# A nanobody interface on succinate dehydrogenase

The target is succinate dehydrogenase from Paracoccaceae, possibly a single domain of it.

Target sequence: MLRVGIMIGFVALAGCGGGAVQQSAEDVARAAAKTVVNTAVQSQFPALNASMVTDCIIDNASLDEVLLISKDAVTASPTAQTIAMVSDIANRPGTIQCFADKGTALLAK

Starting nanobody (VHH): QVQLVESGGALVQPGGSLRLSCAASGFTSSKYVARWYRQAPGKEREWVAGMNSILGIISYEDSVKGRFTISRDDARNTVYLQMNSLKPEDTAVYYCNVILLREYWGQGTQVTVSS

Here is the predicted structure of the unmutated complex.
Amino acid sequence: MLRVGIMIGFVALAGCGGGAVQQSAEDVARAAAKTVVNTAVQSQFPALNASMVTDCIIDNASLDEVLLISKDAVTASPTAQTIAMVSDIANRPGTIQCFADKGTALLAK
Amino acid sequence: QVQLVESGGALVQPGGSLRLSCAASGFTSSKYVARWYRQAPGKEREWVAGMNSILGIISYEDSVKGRFTISRDDARNTVYLQMNSLKPEDTAVYYCNVILLREYWGQGTQVTVSS
């Protein structure tokens, strides 16, 4: 029996209901991008809490950047292009502030 | 909630074919990332194939290119891995992985390729 009510094949009408469907597609892309960034953070900064670092990075990425990062989610490893993009986002003032706000929690694994 | 159940693993001779299925329940969506991994005894789990339906991207690990095909049937909410020209080196437990709002894993299905 198929569960009702959560039909992900939602009707997408540009300019009307598109926000809800766009946001759902955005949420999936963001989740995919997080798996990629977690991998990059774990490999480059193994002493840090990868999920907290990732959250700061993704929260400060544009939608276009999230979509580009999510391309690498089809594989197990981020490309060099994605690693460079993640590094760029990590150096943004908002991301640095996010790191500062978390303080020593970033060191807890 | 969301559950992934793999099936189709079997014992097969070299050169044979199998199709693995990953049946998803608890959601119906055309937007997700699906991946297949495998783990041979005594080895690290390795990525085999992936599909990002948001961007329309499919990719394969080099050793399976041309032999394996990832696909999906959204009406059945199922992801497939068609495996042709199987080799003893393909012997492993195969795991389905889906990223929707978070990452989900199946329990695995055993593929054994031997004479």
């Amino acid at each position: 029996m198929l569960r009702v009510g959560i039909m992900i094949g939602f009707v997408a009408l540009a300019g009307c209901g598109g926000g809800a469907v766009q946001q759902s597609a955005e949420d999936v892309a963001r989740a995919a991008a997080k798996t990629v960034v977690n991998t990059a953070v774990q490999s480059q900064f193994p002493a840090l809490n990868a999920s907290m670092v990732t959250d700061c990075i993704i929260d400060n990425a544009s939608l276009d950047e999230v979509l580009l990062i999510s391309k690498d989610a089809v594989t197990a490893s981020p490309t060099a292009q994605t690693i460079a993009m993640v590094s760029d986002i990590a150096n943004r003032p908002g991301t640095i502030q996010c790191f500062a706000d978390k303080g020593t929690a970033l060191l807890a694994k | 909630q969301v559950q992934l159940v793999e099936s189709g693993g079997a014992l097969v001779q070299p050169g044979g074919s199998l199709r693995l299925s990953c049946a998803a329940s608890g959601f119906t969506s055309s937007k997700y990332v699906a991946r297949w991994y495998r783990q041979a005894p005594g080895k690290e789990r390795e990525w085999v194939a992936g599909m990002n339906s948001i961007l329309g991207i499919i990719s394969y690990e080099d050793s399976v290119k041309g032999r394996f095909t990832i696909s999906r049937d959204d009406a059945r909410n199922t992801v497939y891995l068609q495996m042709n020209s199987l080799k003893p080196e393909d012997t492993a437990v195969y795991y389905c992985n889906v990223i929707l709002l978070r990452e989900y894993w199946g329990q695995g299905t055993q593929v054994t390729v031997s004479s």

Numbering is sequential along each chain and follows no antibody scheme. Every structure here is modelled, and every effect on binding is a computational judgment of that model, not a measurement.

The site combines two stretches of the target. On one, a helix presents Asp27 through Thr35 to binder Ile54 in CDR2 and Ile99 and Leu101 in CDR3. On the other, a helix carrying Leu67, Ser70, Lys71 and Ala73 runs into a loop at Val74, Thr75 and Ala76. This stretch meets binder Val33 and Arg35 in CDR1, framework Trp47, and Asn52, Leu55 and Ile57 in CDR2.

Each variant is made from the best design so far, the incumbent, and compared with it.

## The helix faces and the Val74 loop

The first variant is S29T/K31T/R35Y. Binder Ser29 has no steady partner and Lys31 grazes target Val28, while Arg35 hydrogen-bonds to the backbone of target Ala73 and Thr75 and rests against Val74. The combination is expected to hurt binding badly, and the model cannot place the nanobody with confidence. Losing the arginine is a plausible cause, since tyrosine cannot reproduce its flexible reach and hydrogen-bond donors.

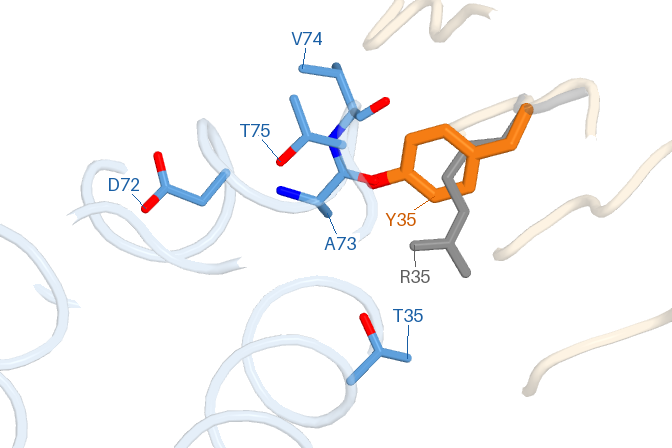
R35Y overlaid on the incumbent's pose near target Thr35 and Asp72 to Thr75, with the old side chain gray, the new one orange and target residues blue. Only one of the repeated predictions is pictured each time, with dashes for its possible hydrogen bonds; the text counts only contacts that most of the models share.

T28Y/S29W/I99F puts aromatic rings at two binder positions without steady contacts and at Ile99, which lies against target Ala31, Ala32 and Thr35. This is expected to hurt greatly. No reliable pose emerges. A phenyl ring may be too bulky for that helix face, although the CDR1 substitutions could also be responsible.

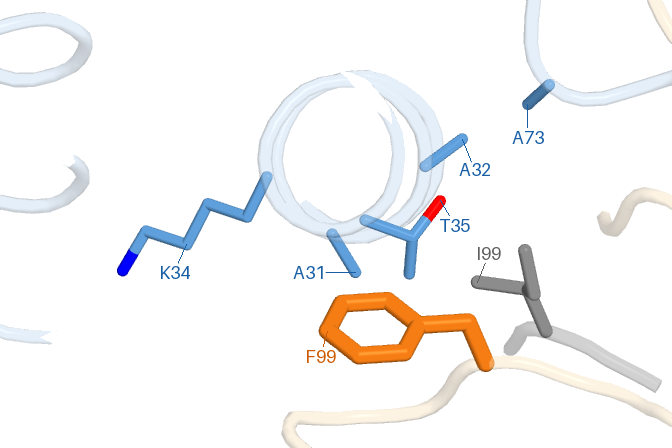
I99F overlaid on the incumbent's pose, with target Ala31, Ala32, Lys34, Thr35 and Ala73.

In S29E/V33I/L101D, the outgoing Val33 touches target Ala73, Leu101 touches target Asp27, and Ser29 is unengaged. Predicted binding is about unchanged, so the starting design stays. Ile33 reaches target Ala32 as well as Ala73, Asp101 settles against target Gln23, and Glu29 brushes that same glutamine. These positions appear to tolerate some change, unless gains and losses cancel.

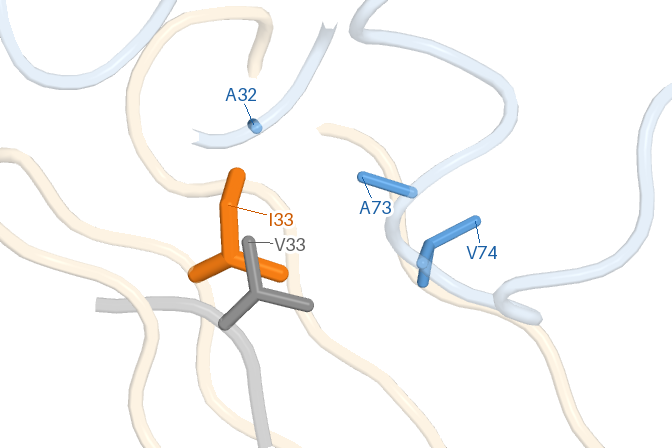
V33I beside target Ala32, Ala73 and Val74.

S29R/G50I replaces the unengaged Ser29 along with Gly50, which only just reaches target Val74. The pair is expected to hurt severely, leaving no dependable pose. Glycine has no side chain, so its faint contact may mark a place where the target loop comes too close to admit one.

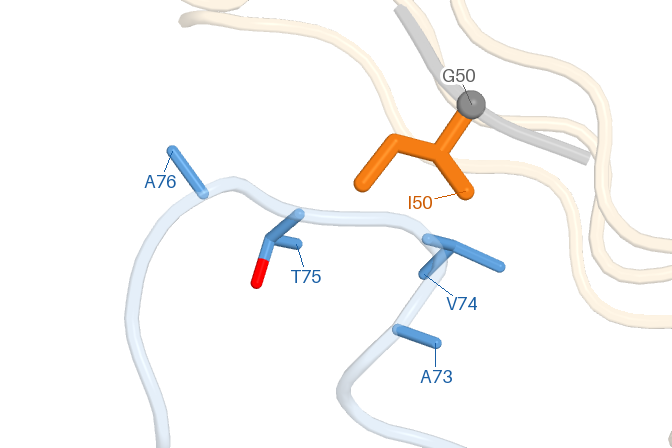
G50I overlaid on the incumbent's pose, with target Ala73 to Ala76.

## CDR1 and CDR2 across the site

Next comes T28I/Y32F/I57L. Binder Thr28 has no lasting contact, Tyr32 skims target Val28, and Ile57 lies against target Lys71 and Val74. Together the substitutions are expected to help, and this variant becomes the incumbent.

Ile28 now meets target Ala20, and the backbones of binder Ile28 and Gly26 hydrogen-bond to that of target Val21. Phe32 still skims target Val28, while Leu57 keeps only Lys71. Around target Val74, binder Asn52 gains packing and Ser59 a backbone hydrogen bond, as Arg35 loses its packing and Trp47 its bond. Binder Val33 also leaves target Ala73. The new backbone pairing may explain the gain by extending the interface, but no substitution is tested alone.

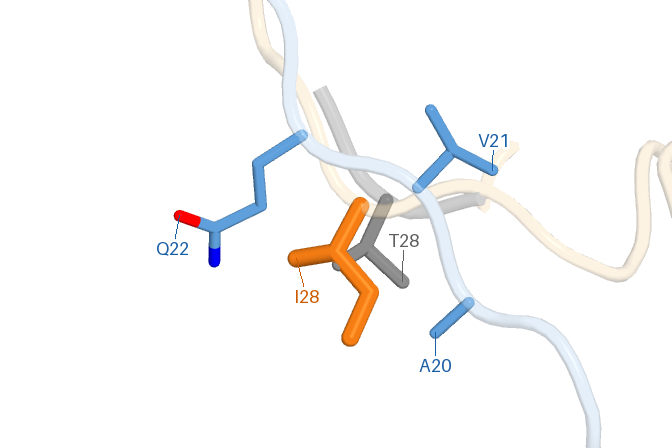
T28I with target Ala20, Val21 and Gln22, the old binder superposed on the new pose.

R35Y/L57D alters the arginine bonded to the backbone of target Ala73 and the leucine resting on target Lys71. It is expected to hurt heavily, and the complex has no confident arrangement. R35Y again comes under suspicion, though aspartate is also a poor substitute for leucine against the hydrocarbon part of a lysine.

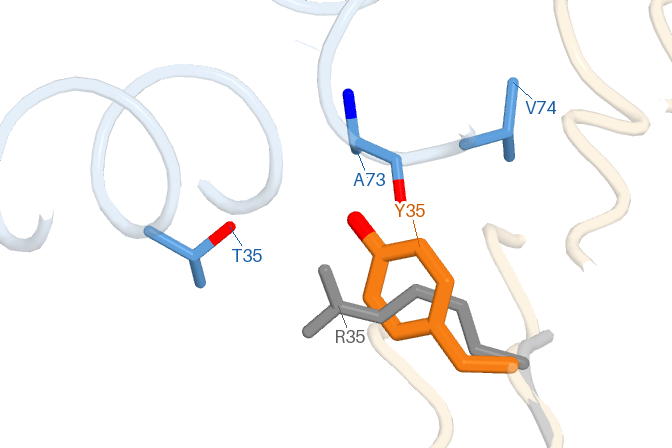
R35Y overlaid on the incumbent's pose, with target Thr35, Ala73 and Val74.

With G50Y/I54L, the changes fall on Gly50, close to target Val74, and Ile54, which covers target Val28 and Ala29. The result is expected to hurt binding sharply. No trustworthy pose is found. Leucine merely rearranges isoleucine's branching, so crowding by the tyrosine seems the likelier cause.

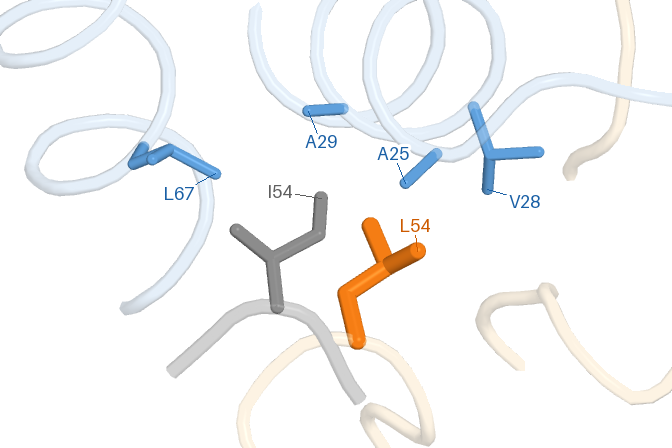
I54L among target Ala25, Val28, Ala29 and Leu67.

S29D/G50D/L100V involves both ends of the site. Binder Ser29 brushes target Gln23, Leu100 leans on it, and Gly50 grazes target Val74. This set is expected to hurt a great deal, with the nanobody's placement left uncertain. Aliphatic, aromatic and acidic replacements for Gly50 now share an outcome, which suggests a shortage of space.

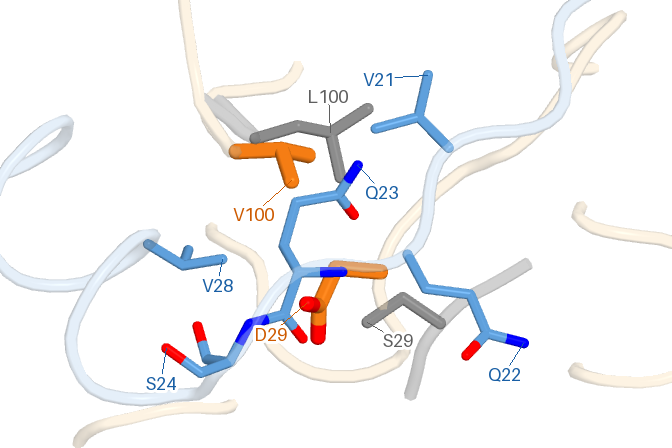
L100V and S29D overlaid on the incumbent's pose, with target Val21 to Ser24 and Val28.

## CDR2 along Ser70, Lys71 and Val74

N52A/S59A trims two polar side chains. Asn52 hydrogen-bonds to the backbone of target Ser70 and touches Val74, while Ser59 bonds to the backbone of target Val74. Removing both is expected to hurt badly, and the model settles on no convincing pose. Alanine's methyl group can make neither bond, but this pair cannot show which loss matters more.

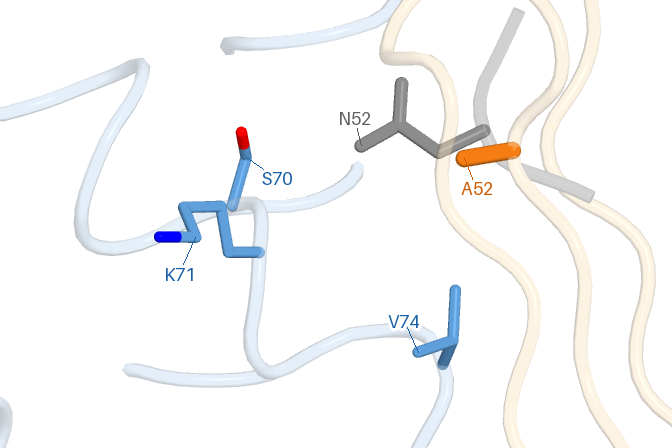
N52A next to target Ser70, Lys71 and Val74.

Before S29Y/L57R/R102D, binder Leu57 sits against target Lys71, and Ser29 and Arg102 lightly touch target Gln23 and Ala31, respectively. The variant is expected to hurt. Arg57 reaches target Val74 but brings its positive charge close to Lys71, so repulsion is a reasonable explanation. Tyr29 and Asp102 hold no steady contacts. Elsewhere, binder Lys31 gains target Ser24, and binder Glu103 loses target Thr35.

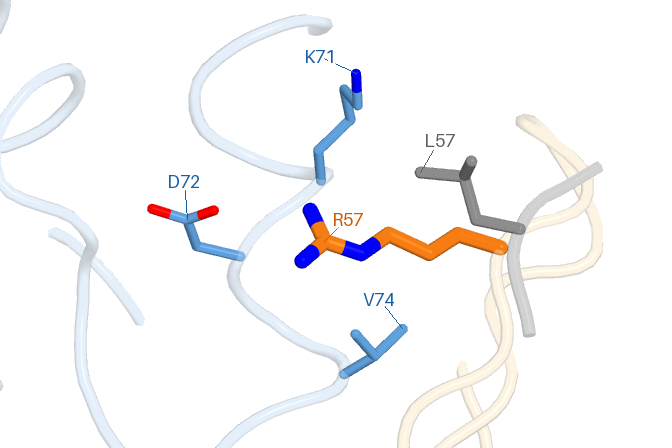
L57R with target Lys71, Asp72 and Val74.

I54L/L57M/S59L changes the side chains covering target Val28 and Ala29, resting on Lys71, and bonding to the Val74 backbone, in that order. These substitutions are expected to hurt. Leu54 adds target Ala25, Met57 only grazes target Lys71 and Val74, and Leu59 touches Val74 without the hydrogen bond. Binder Val33 regains target Ala73, and Arg35 recovers its contacts with target Val74 and Thr75. The additions apparently fail to offset the missing serine bond or looser packing at position 57.

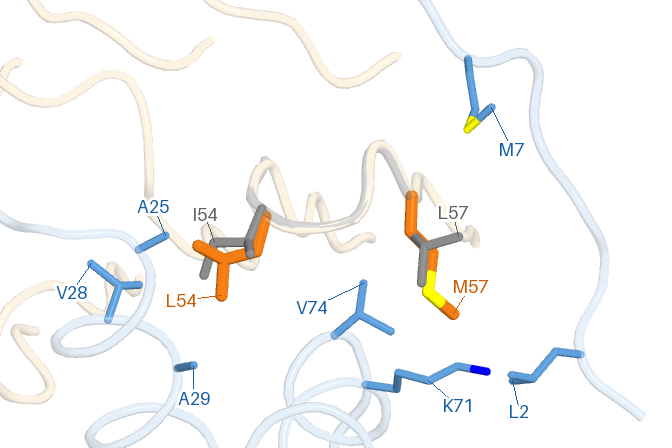
I54L and L57M with target Leu2, Met7, Ala25, Val28, Ala29, Lys71 and Val74, the old binder superposed on the new pose.

N52S/I54V shortens Asn52, which bonds to target Ser70 and touches Val74, and Ile54, which lies over target Val28 and Ala29. The pair is expected to help and is carried forward in a new incumbent.

Ser52 lacks the Ser70 bond and barely reaches target Val74, while Val54 shifts to target Ala25 and Val28. Binder Leu57 gains target Val74, and Glu103 loses target Thr35. Smaller side chains may let CDR2 seat more comfortably. The Asn52 bond looks dispensable, which points toward Ser59 as the more important loss in the double alanine variant.

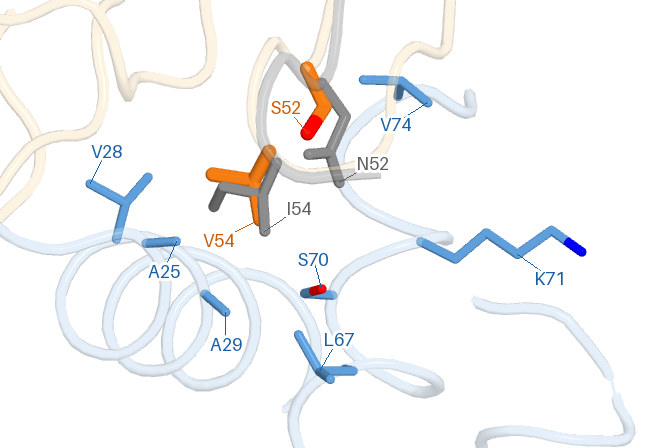
I54V and N52S with target Ala25, Val28, Ala29, Leu67, Ser70, Lys71 and Val74.

## Around Gln23 and Ala73

In S53T/L57I/L100G, binder Ser53 has no regular partner, Leu57 touches target Lys71 and Val74, and Leu100 leans on target Gln23. The combination is expected to help, and it takes over as the incumbent. Thr53 remains unengaged, Ile57 keeps target Val74, and Gly100 lightly touches target Gln23, Asp27, Val28 and Ala31. Removing the side chain may let the CDR3 backbone approach the helix, although the other substitutions could share the credit.

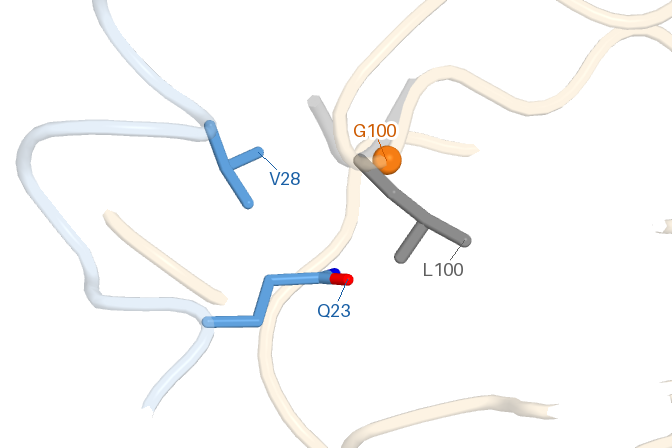
L100G beside target Gln23 and Val28.

S29Y/F32G/R35H falls entirely within CDR1. Ser29 now touches and hydrogen-bonds to target Gln23, Phe32 skims target Val28, and Arg35 bonds to the backbone of target Ala73. This is expected to hurt severely, and no credible pose results. Histidine may be too short to replace arginine, but losing the serine bond or the ring's support for the loop could also contribute.

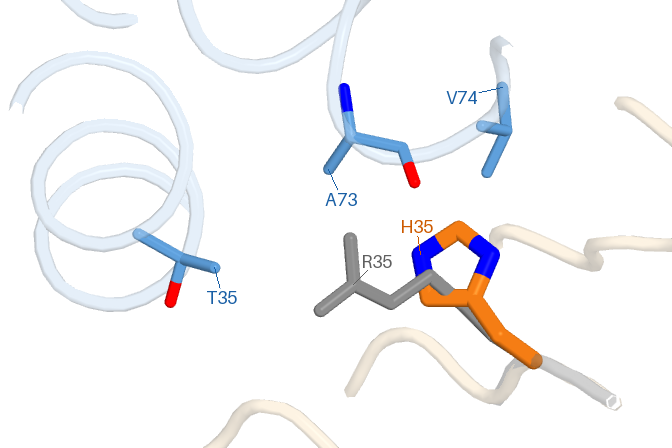
R35H overlaid on the incumbent's pose, with target Thr35, Ala73 and Val74.

I57D/L101T puts polar groups in place of Ile57, on target Val74, and Leu101, on target Gln23 and Asp27. The exchange is expected to hurt greatly. Yet Asp57 forms a salt bridge with target Lys71 and still touches Val74, and Thr101 has packing and a backbone hydrogen bond with target Gln23. Binder Val33 gains target Ala73, and the bond to the Val74 backbone passes from binder Ser59 to Trp47. Since position 101 accepts aspartate in an earlier variant, Asp57 is the stronger suspect: stripping water from its charge may cost more than the salt bridge returns.

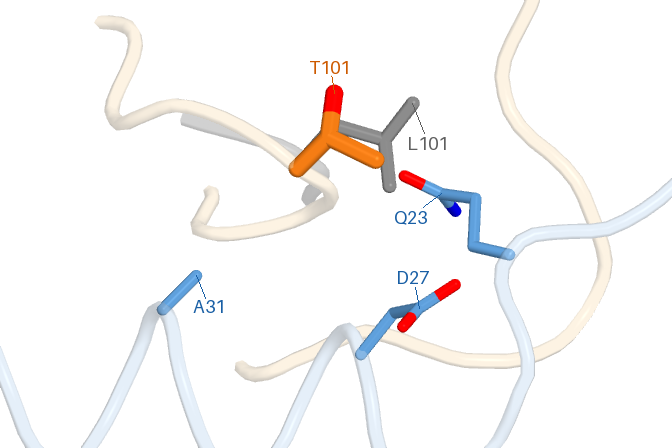
L101T with target Gln23, Asp27 and Ala31.

R35K/S59V replaces the side chains bonded to the backbone of target Ala73 and Val74, respectively. It is expected to hurt by a wide margin. Lys35 keeps the Ala73 bond, and both it and binder Val33 touch target Ala73 and Val74. Val59 merely brushes target Val74 and Thr75, while binder Trp47 takes up the backbone bond. The contacts do not readily explain so large a drop, though loss of the Ser59 bond is a recurring feature.

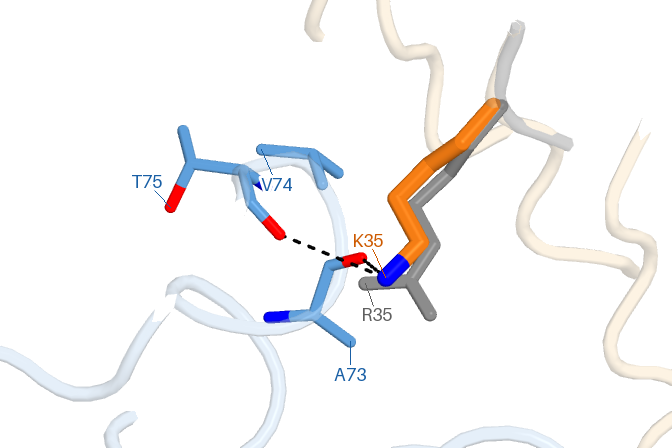
R35K with target Ala73, Val74 and Thr75, the old binder superposed on the new pose.

G50R/V54A/G100S changes Gly50 beside target Val74, Val54 on target Ala25 and Val28, and Gly100, which skims target Gln23 and the adjoining helix. The trio is expected to hurt badly. The model offers no reliable pose, consistent with crowding at position 50, although alanine may also be too small at position 54.

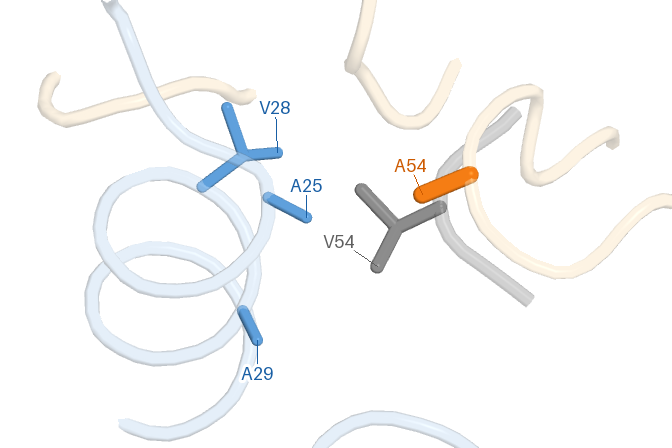
V54A overlaid on the incumbent's pose, with target Ala25, Val28 and Ala29.

## The whole interface

The best design is the incumbent established by S53T/L57I/L100G, and its predicted binding is far better than the starting design's. It carries T28I/Y32F/N52S/S53T/I54V/L100G, with position 57 back at isoleucine, and its interface is modelled with confidence.

Final sequence: QVQLVESGGALVQPGGSLRLSCAASGFISSKFVARWYRQAPGKEREWVAGMSTVLGIISYEDSVKGRFTISRDDARNTVYLQMNSLKPEDTAVYYCNVIGLREYWGQGTQVTVSS

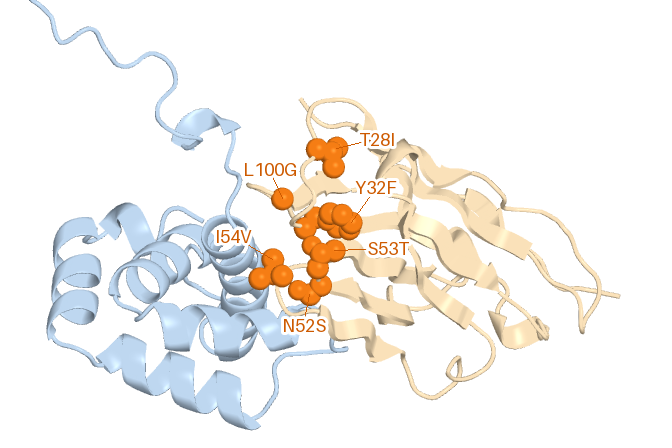
The final complex, with the target pale blue, the binder pale orange and side chains that differ from the start as orange spheres.

Because substitutions always come in groups here, preferences at single positions are inferences. At the target's Val74 loop, the predictions favor binder Arg35 and Ser59 as hydrogen-bond donors to the Ala73 and Val74 backbone, with glycine at position 50. Around them they favor hydrophobic packing: Trp47 over the loop, Leu55 on target Lys71, and isoleucine or leucine at position 57.

Along the other stretch, they favor compact binder residues: Val54 on target Ala25 and Val28, accompanied by Ser52, and Ile99 on target Ala31, Ala32 and Thr35, followed by Gly100. Binder Ser29, Lys31 and Leu101 gather around target Gln23, and Glu103 touches target Thr35.

The predictions argue against adding a side chain at position 50, replacing Arg35, removing the Ser59 hydroxyl, or placing either charge at position 57, even when it makes a salt bridge.